Researcher: The target is a PqqD family protein from Pseudomonadota: MQYRPNEPDVVSEILDGEAVVIHLQSGTYYSLRDAALDVWQGLAAGWTADDIAACLADDAGVARESVAEPVADFVAQLVAEELVVPYATAGRDAARPFAPRGVFAAPQLQKFTDMQEMLLIDPIHEVTEAGWPIKNPKAE

The starting design is a 66-residue minibinder: RLLEFIIALFIRIAERRGYPEDEIYEIIIEIEDRFEEFYQERRKGPSREDIVEFIRELLRKFFRRR

Structure prediction before any mutation:
Amino acid sequence: MQYRPNEPDVVSEILDGEAVVIHLQSGTYYSLRDAALDVWQGLAAGWTADDIAACLADDAGVARESVAEPVADFVAQLVAEELVVPYATAGRDAARPFAPRGVFAAPQLQKFTDMQEMLLIDPIHEVTEAGWPIKNPKAE
Amino acid sequence: RLLEFIIALFIRIAERRGYPEDEIYEIIIEIEDRFEEFYQERRKGPSREDIVEFIRELLRKFFRRR
């Protein structure tokens, strides 16, 4: 199964060793580093979770079996947060989308939700329910 | 509202990246100035695509190292 970033609702930028990922509908910020950054970049390039895991395992010199489940679990988290969606593609990028790290640790999805309350501070703005990410208006 | 969200977002990112408080205040001031200009340039208000690119440009401006 191929996935892609959930654009335009999800905005991201790669900033040094971090992907800053923002879901504009939910008002949620995510930080992806290390293996999480690699998986994000791989999915954006059309690589499958299995291809990404094989690449990460080879880079770190570890068994593919030890990497496959953590990567698949992380991709499932991305799907659950609506950061990626299933994608039928004509192909993937031939060039590897991330540099070798030499180590592998389970990718982590670091999530920050305190900005959601900022979107809920304006209690009566019709544009908000039509255009902007108010998924949980009951924060207060 | 959107401005408050962007400011909160950028404060959180800057804090995680270890920025001192005086630099964070400078970021906030510049976001406020750029946001005013961003809206004034768009008589019918910004589109979703305008907002996306505004956020991306700010991220690159403040958080991309050389």

Where do they meet?

Modeller: Binder helices 1 and 3 cover target strands bearing Val11, Leu15, Val20, Ile22 and Tyr29, and helix 1 also reaches the target's helical Met115 and Leu119. Acidic target residues, including Glu13, Glu18 and Asp114, pair with binder arginines around this hydrophobic surface. Every structure and outcome here reflects how a prediction model sees the interface, rather than a laboratory measurement.

Researcher: What does Leu59Val do? In helix 3, the leucine rests against target Glu13, Leu15 and Val20.

Modeller: Predicted affinity is far lower, and the binder cannot be placed reliably. Valine is shorter and less suited to helices, so it probably fails to fill this patch.

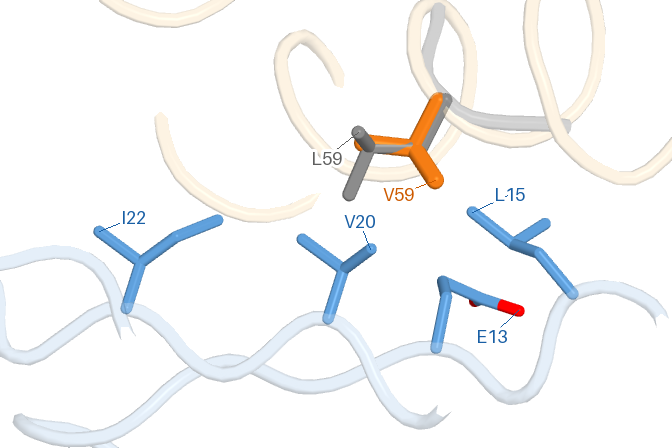
Leu59Val laid onto the parent's pose, with the old side chain gray, the new one orange, and target Glu13, Leu15, Val20 and Ile22 blue. Here and below, any dashes link polar atoms that lie close in one sampled model; the text follows the consensus of the predictions, so the two can differ.

Researcher: And Tyr39Trp, in helix 2, where the tyrosine has no consistent target contact?

Modeller: Predicted affinity is about the same, so the parent sequence stays. Tryptophan finds no lasting partner either. The pose shifts and binder Arg64 gains a salt bridge to target Glu13, without evident benefit.

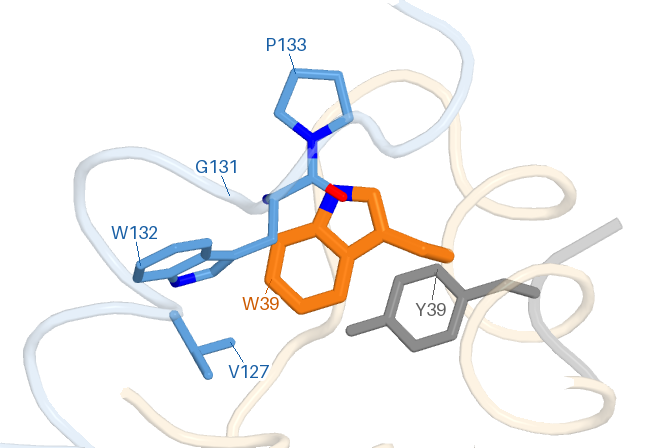
Tyr39Trp with target Val127, Gly131, Trp132 and Pro133.

Researcher: What about Leu59Asp, replacing the leucine that meets target Glu13, Leu15 and Val20?

Modeller: This is predicted to diminish binding sharply, and no dependable pose emerges. A carboxylate is probably costly to bury against hydrophobic side chains, and target Glu13 may repel it.

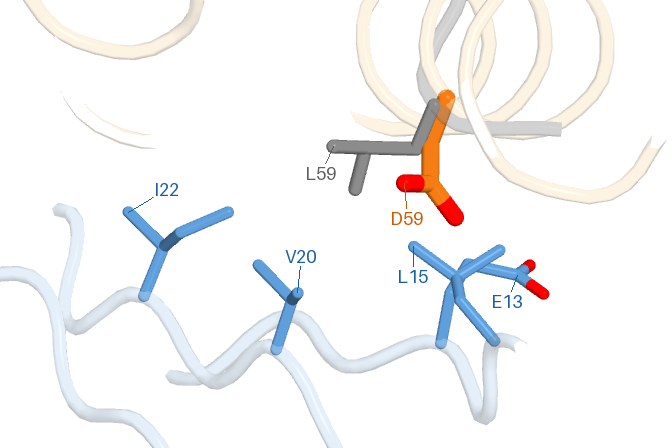
Leu59Asp laid onto the parent's pose, with target Glu13, Leu15, Val20 and Ile22.

Researcher: Binder Val52, in helix 3, sits against target Val11. How does Val52Ala fare?

Modeller: Predicted affinity is higher, and this variant becomes the parent sequence. Alanine only grazes target Pro8, Val11 and Leu24. The pose shifts, bringing binder Ile55 onto target Val11, while binder Arg56 loses its salt bridge to target Glu13. The smaller side chain may let the helix settle more favorably.

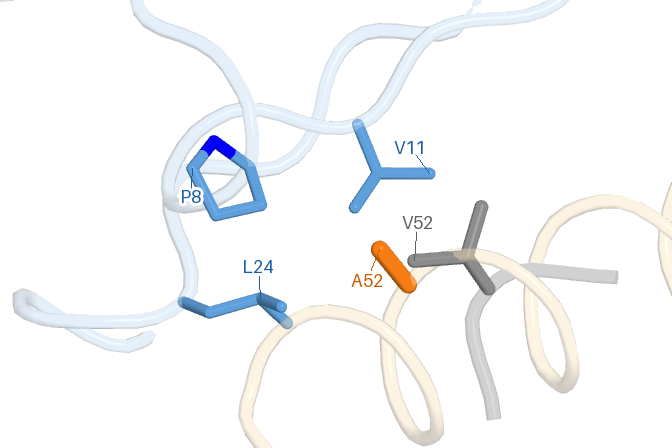
Val52Ala with target Pro8, Val11 and Leu24.

Researcher: In that parent sequence, Leu59 still contacts target Glu13, Leu15 and Val20. What happens with Leu59Trp?

Modeller: The replacement is predicted to diminish binding. Tryptophan keeps those partners and adds target Val11, Ser12 and Ile22. Some contacts form elsewhere too, but binder Ile13, Arg16 and Arg56 lose contacts with target Tyr29, Gln110 and Glu13, respectively. The bulky ring seems to fit at the expense of the wider interface.

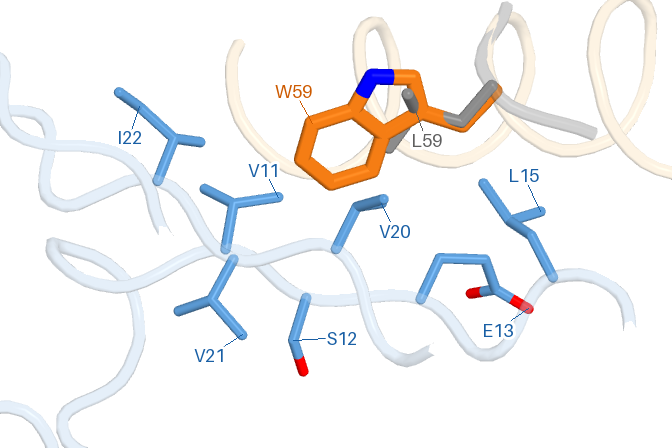
Leu59Trp with target Val11, Ser12, Glu13, Leu15, Val20 and Ile22.

Researcher: What of Phe35Trp, at a helix 2 position without a regular target partner?

Modeller: Predicted affinity hardly moves, so phenylalanine stays. Binder Ile55 picks up target Leu24, but the tryptophan makes no persistent contact, which may be why it matters little.

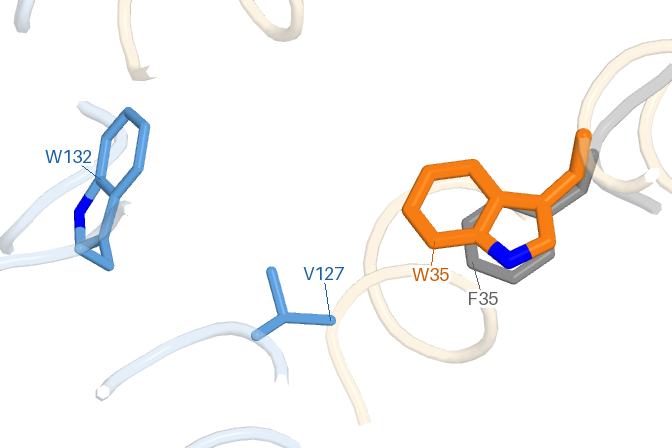
Phe35Trp with target Val127 and Trp132.

Researcher: In helix 1, Ala8 touches target Met115. What does Ala8Arg give?

Modeller: Much the same predicted affinity, and it is not carried forward. Arginine lies against target Met115 and Met118, so there appears to be room for a long side chain but little reward.

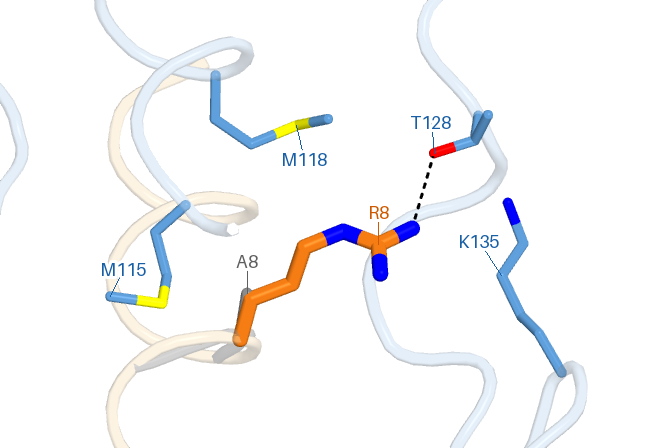
Ala8Arg, with the old binder laid onto the new pose, and target Met115, Met118, Thr128 and Lys135.

Researcher: And Arg1Ser, at the binder's N-terminus, where arginine only brushes target Leu119?

Modeller: It is predicted to boost binding and joins Val52Ala in the parent sequence. The serine's backbone hydrogen-bonds to the backbone of target Met118. Since the hydroxyl is not involved in that bond, a small residue may simply let the terminus approach more closely.

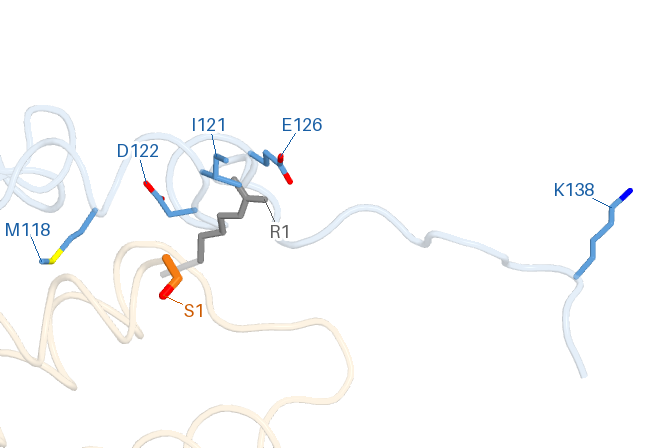
Arg1Ser with target Met118, Ile121, Asp122, Glu126 and Lys138.

Researcher: Arg56, in helix 3, lies along target Val11 and Glu13. How about Arg56Tyr?

Modeller: Predicted affinity is much lower. Tyrosine hydrogen-bonds to target Glu7 and touches Val11 and Ser12, but binder Leu59 loses target Leu15 and Val20. Binder Ile13 gains target Val20, while binder Arg17 comes near the similarly charged target Arg33. The disrupted Leu59 packing is a likely cause, perhaps compounded by repulsion.

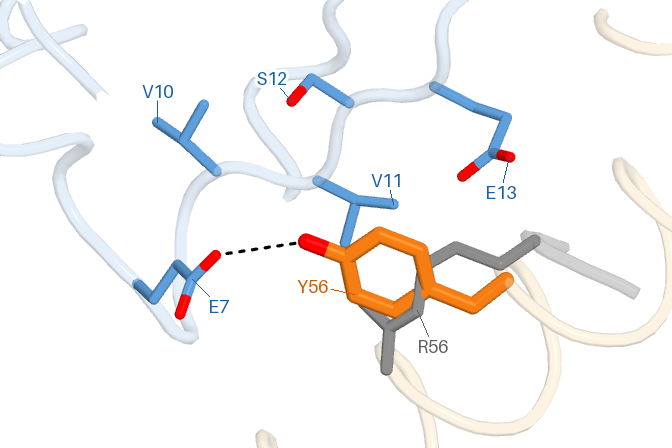
Arg56Tyr with target Glu7, Val10, Val11, Ser12 and Glu13.

Researcher: Arg12, in helix 1, leans on target Tyr29 and Phe112 and forms a salt bridge with Asp114. What follows from Arg12His?

Modeller: Predicted affinity is essentially unchanged, and arginine stays. Histidine keeps both aromatic partners, adds target Met115 and hydrogen-bonds to Asp114. Those contacts apparently make up for the salt bridge.

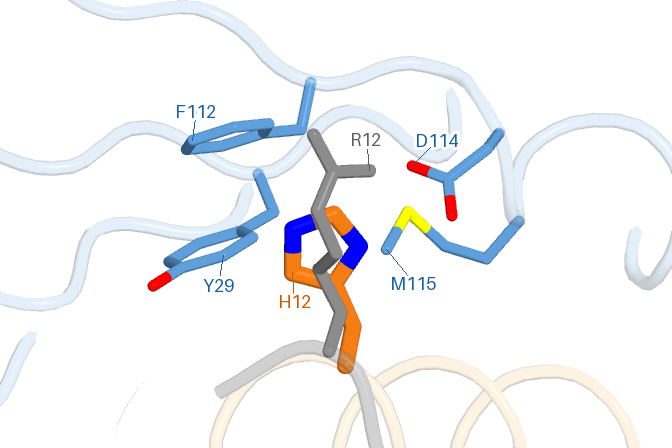
Arg12His with target Tyr29, Phe112, Asp114 and Met115.

Researcher: What about Pro46Val, in a binder loop, where proline has no stable target contact?

Modeller: The variant is level with the parent sequence in predicted affinity and is set aside. Valine does not engage the target either. Binder Ala8 loses its contact with target Met115, at no apparent cost.

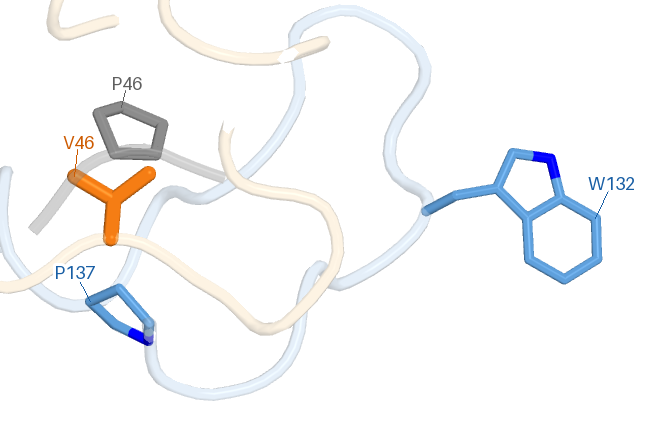
Pro46Val with target Trp132 and Pro137.

Researcher: Arg64, in the binder's tail, forms a salt bridge with target Glu13. What does Arg64Leu do?

Modeller: It leaves predicted affinity about where it was, so arginine remains. Leucine rests on target Leu15 instead, perhaps trading a charge pair for a hydrophobic contact of similar worth.

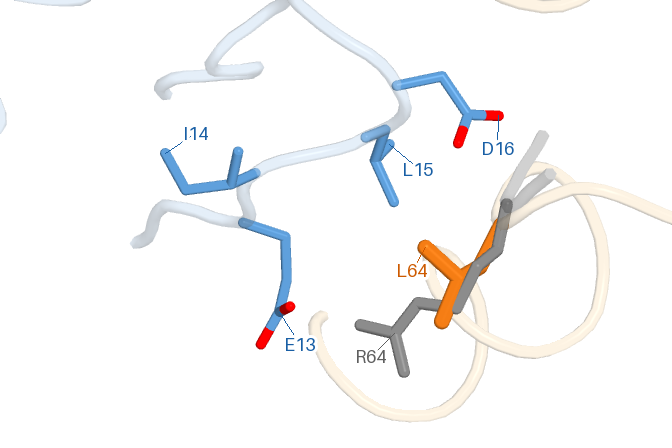
Arg64Leu with target Glu13, Ile14, Leu15 and Asp16.

Researcher: And Ile51Val, where the helix 3 isoleucine just reaches target Leu24?

Modeller: No real change in binding is predicted, and the parent sequence stands. Valine makes the same glancing contact, suggesting a peripheral position. Binder Ala8 again parts from target Met115.

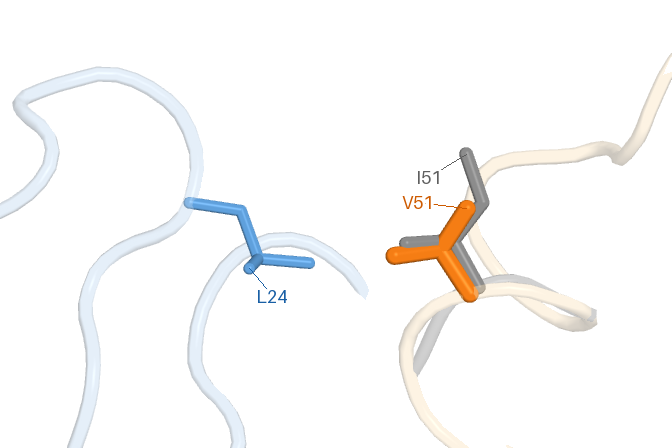
Ile51Val, with the old binder laid onto the new pose, and target Leu24.

Researcher: Gly45, in a binder loop, has no consistent target partner. How does Gly45Leu compare?

Modeller: Predicted affinity is similar, so glycine is kept. Leucine does reach target Glu126, Val127 and Thr128; the contacts do not explain why this brings no gain.

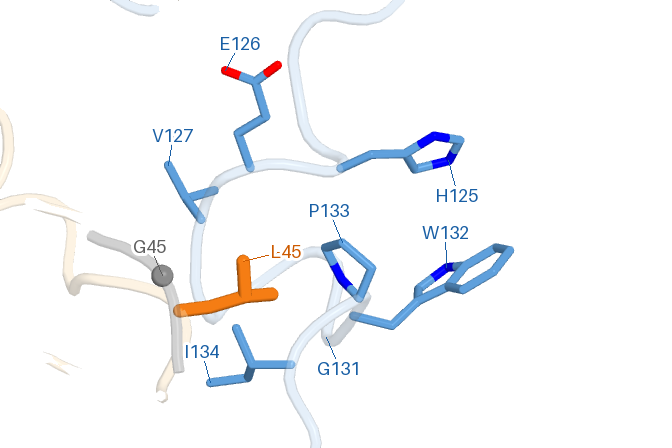
Gly45Leu with target His125, Glu126, Val127 and Trp132.

Researcher: What about Arg12Trp, replacing the arginine that engages target Tyr29, Phe112 and Asp114?

Modeller: Here predicted affinity is lower. Like histidine, tryptophan touches target Tyr29, Phe112 and Met115, but it makes no bond to Asp114. The pose shifts, binder Ile13 moves from target Tyr29 to Val20, and binder Arg16 loses hydrogen bonds to target Tyr29 and Gln110. Excess bulk and the missing polar link may both contribute.

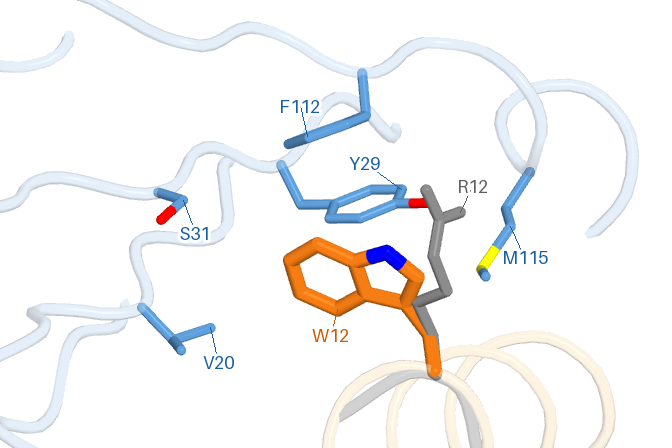
Arg12Trp, with the old binder laid onto the new pose, and target Val20, Tyr29, Ser31, Phe112 and Met115.

Researcher: And Arg64Lys, at the tail arginine paired with target Glu13?

Modeller: Binding is predicted to stay about the same, and lysine is not adopted. It only skims target Ile14 and Leu15, and binder Arg56 also loses contact with target Glu13. As with leucine, the tail's salt bridge looks dispensable.

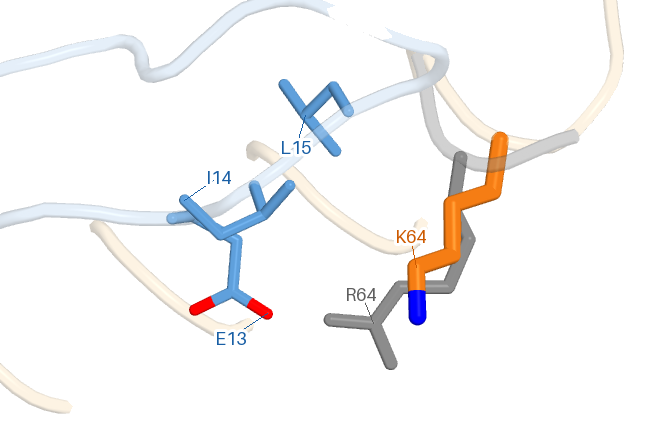
Arg64Lys with target Glu13, Ile14 and Leu15.

Researcher: Which design comes out best overall?

Modeller: The one carrying Val52Ala and Arg1Ser, with a confidently modelled interface and far higher predicted affinity than the start: SLLEFIIALFIRIAERRGYPEDEIYEIIIEIEDRFEEFYQERRKGPSREDIAEFIRELLRKFFRRR

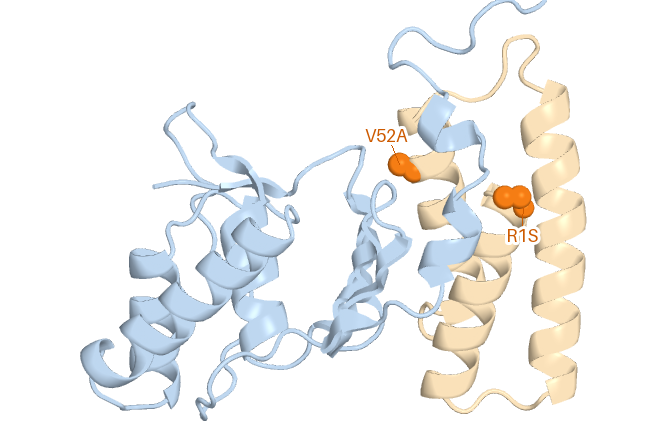
The final complex, with the target pale blue, the binder pale orange, and the side chains from Arg1Ser and Val52Ala as orange spheres.

Researcher: What does this target want from a binder?

Modeller: The predictions favor closely fitted hydrophobic side chains bordered by polar ones. On helix 3, they prefer leucine at 59, against target Leu15 and Val20, to shorter, acidic or bulkier residues. They favor arginine over tyrosine at 56, alanine over valine at 52, and serine over arginine at 1, where the backbone meets target Met118. Position 12 suits arginine or histidine, which touch target Tyr29 and Phe112 while bonding to Asp114.

Binder Phe5, Leu9, Ile13, Ile55 and Phe63 supply further hydrophobic contacts, and Arg16, Arg17, Arg48 and Arg60 pair with target acids, though no variant tests these positions. The replacements in helix 2, the following loop and the tail make little predicted difference. Above all, the predictions argue against disturbing Leu59's packing or placing large aromatic side chains at binder positions 12, 56 and 59, where new local contacts come with losses elsewhere.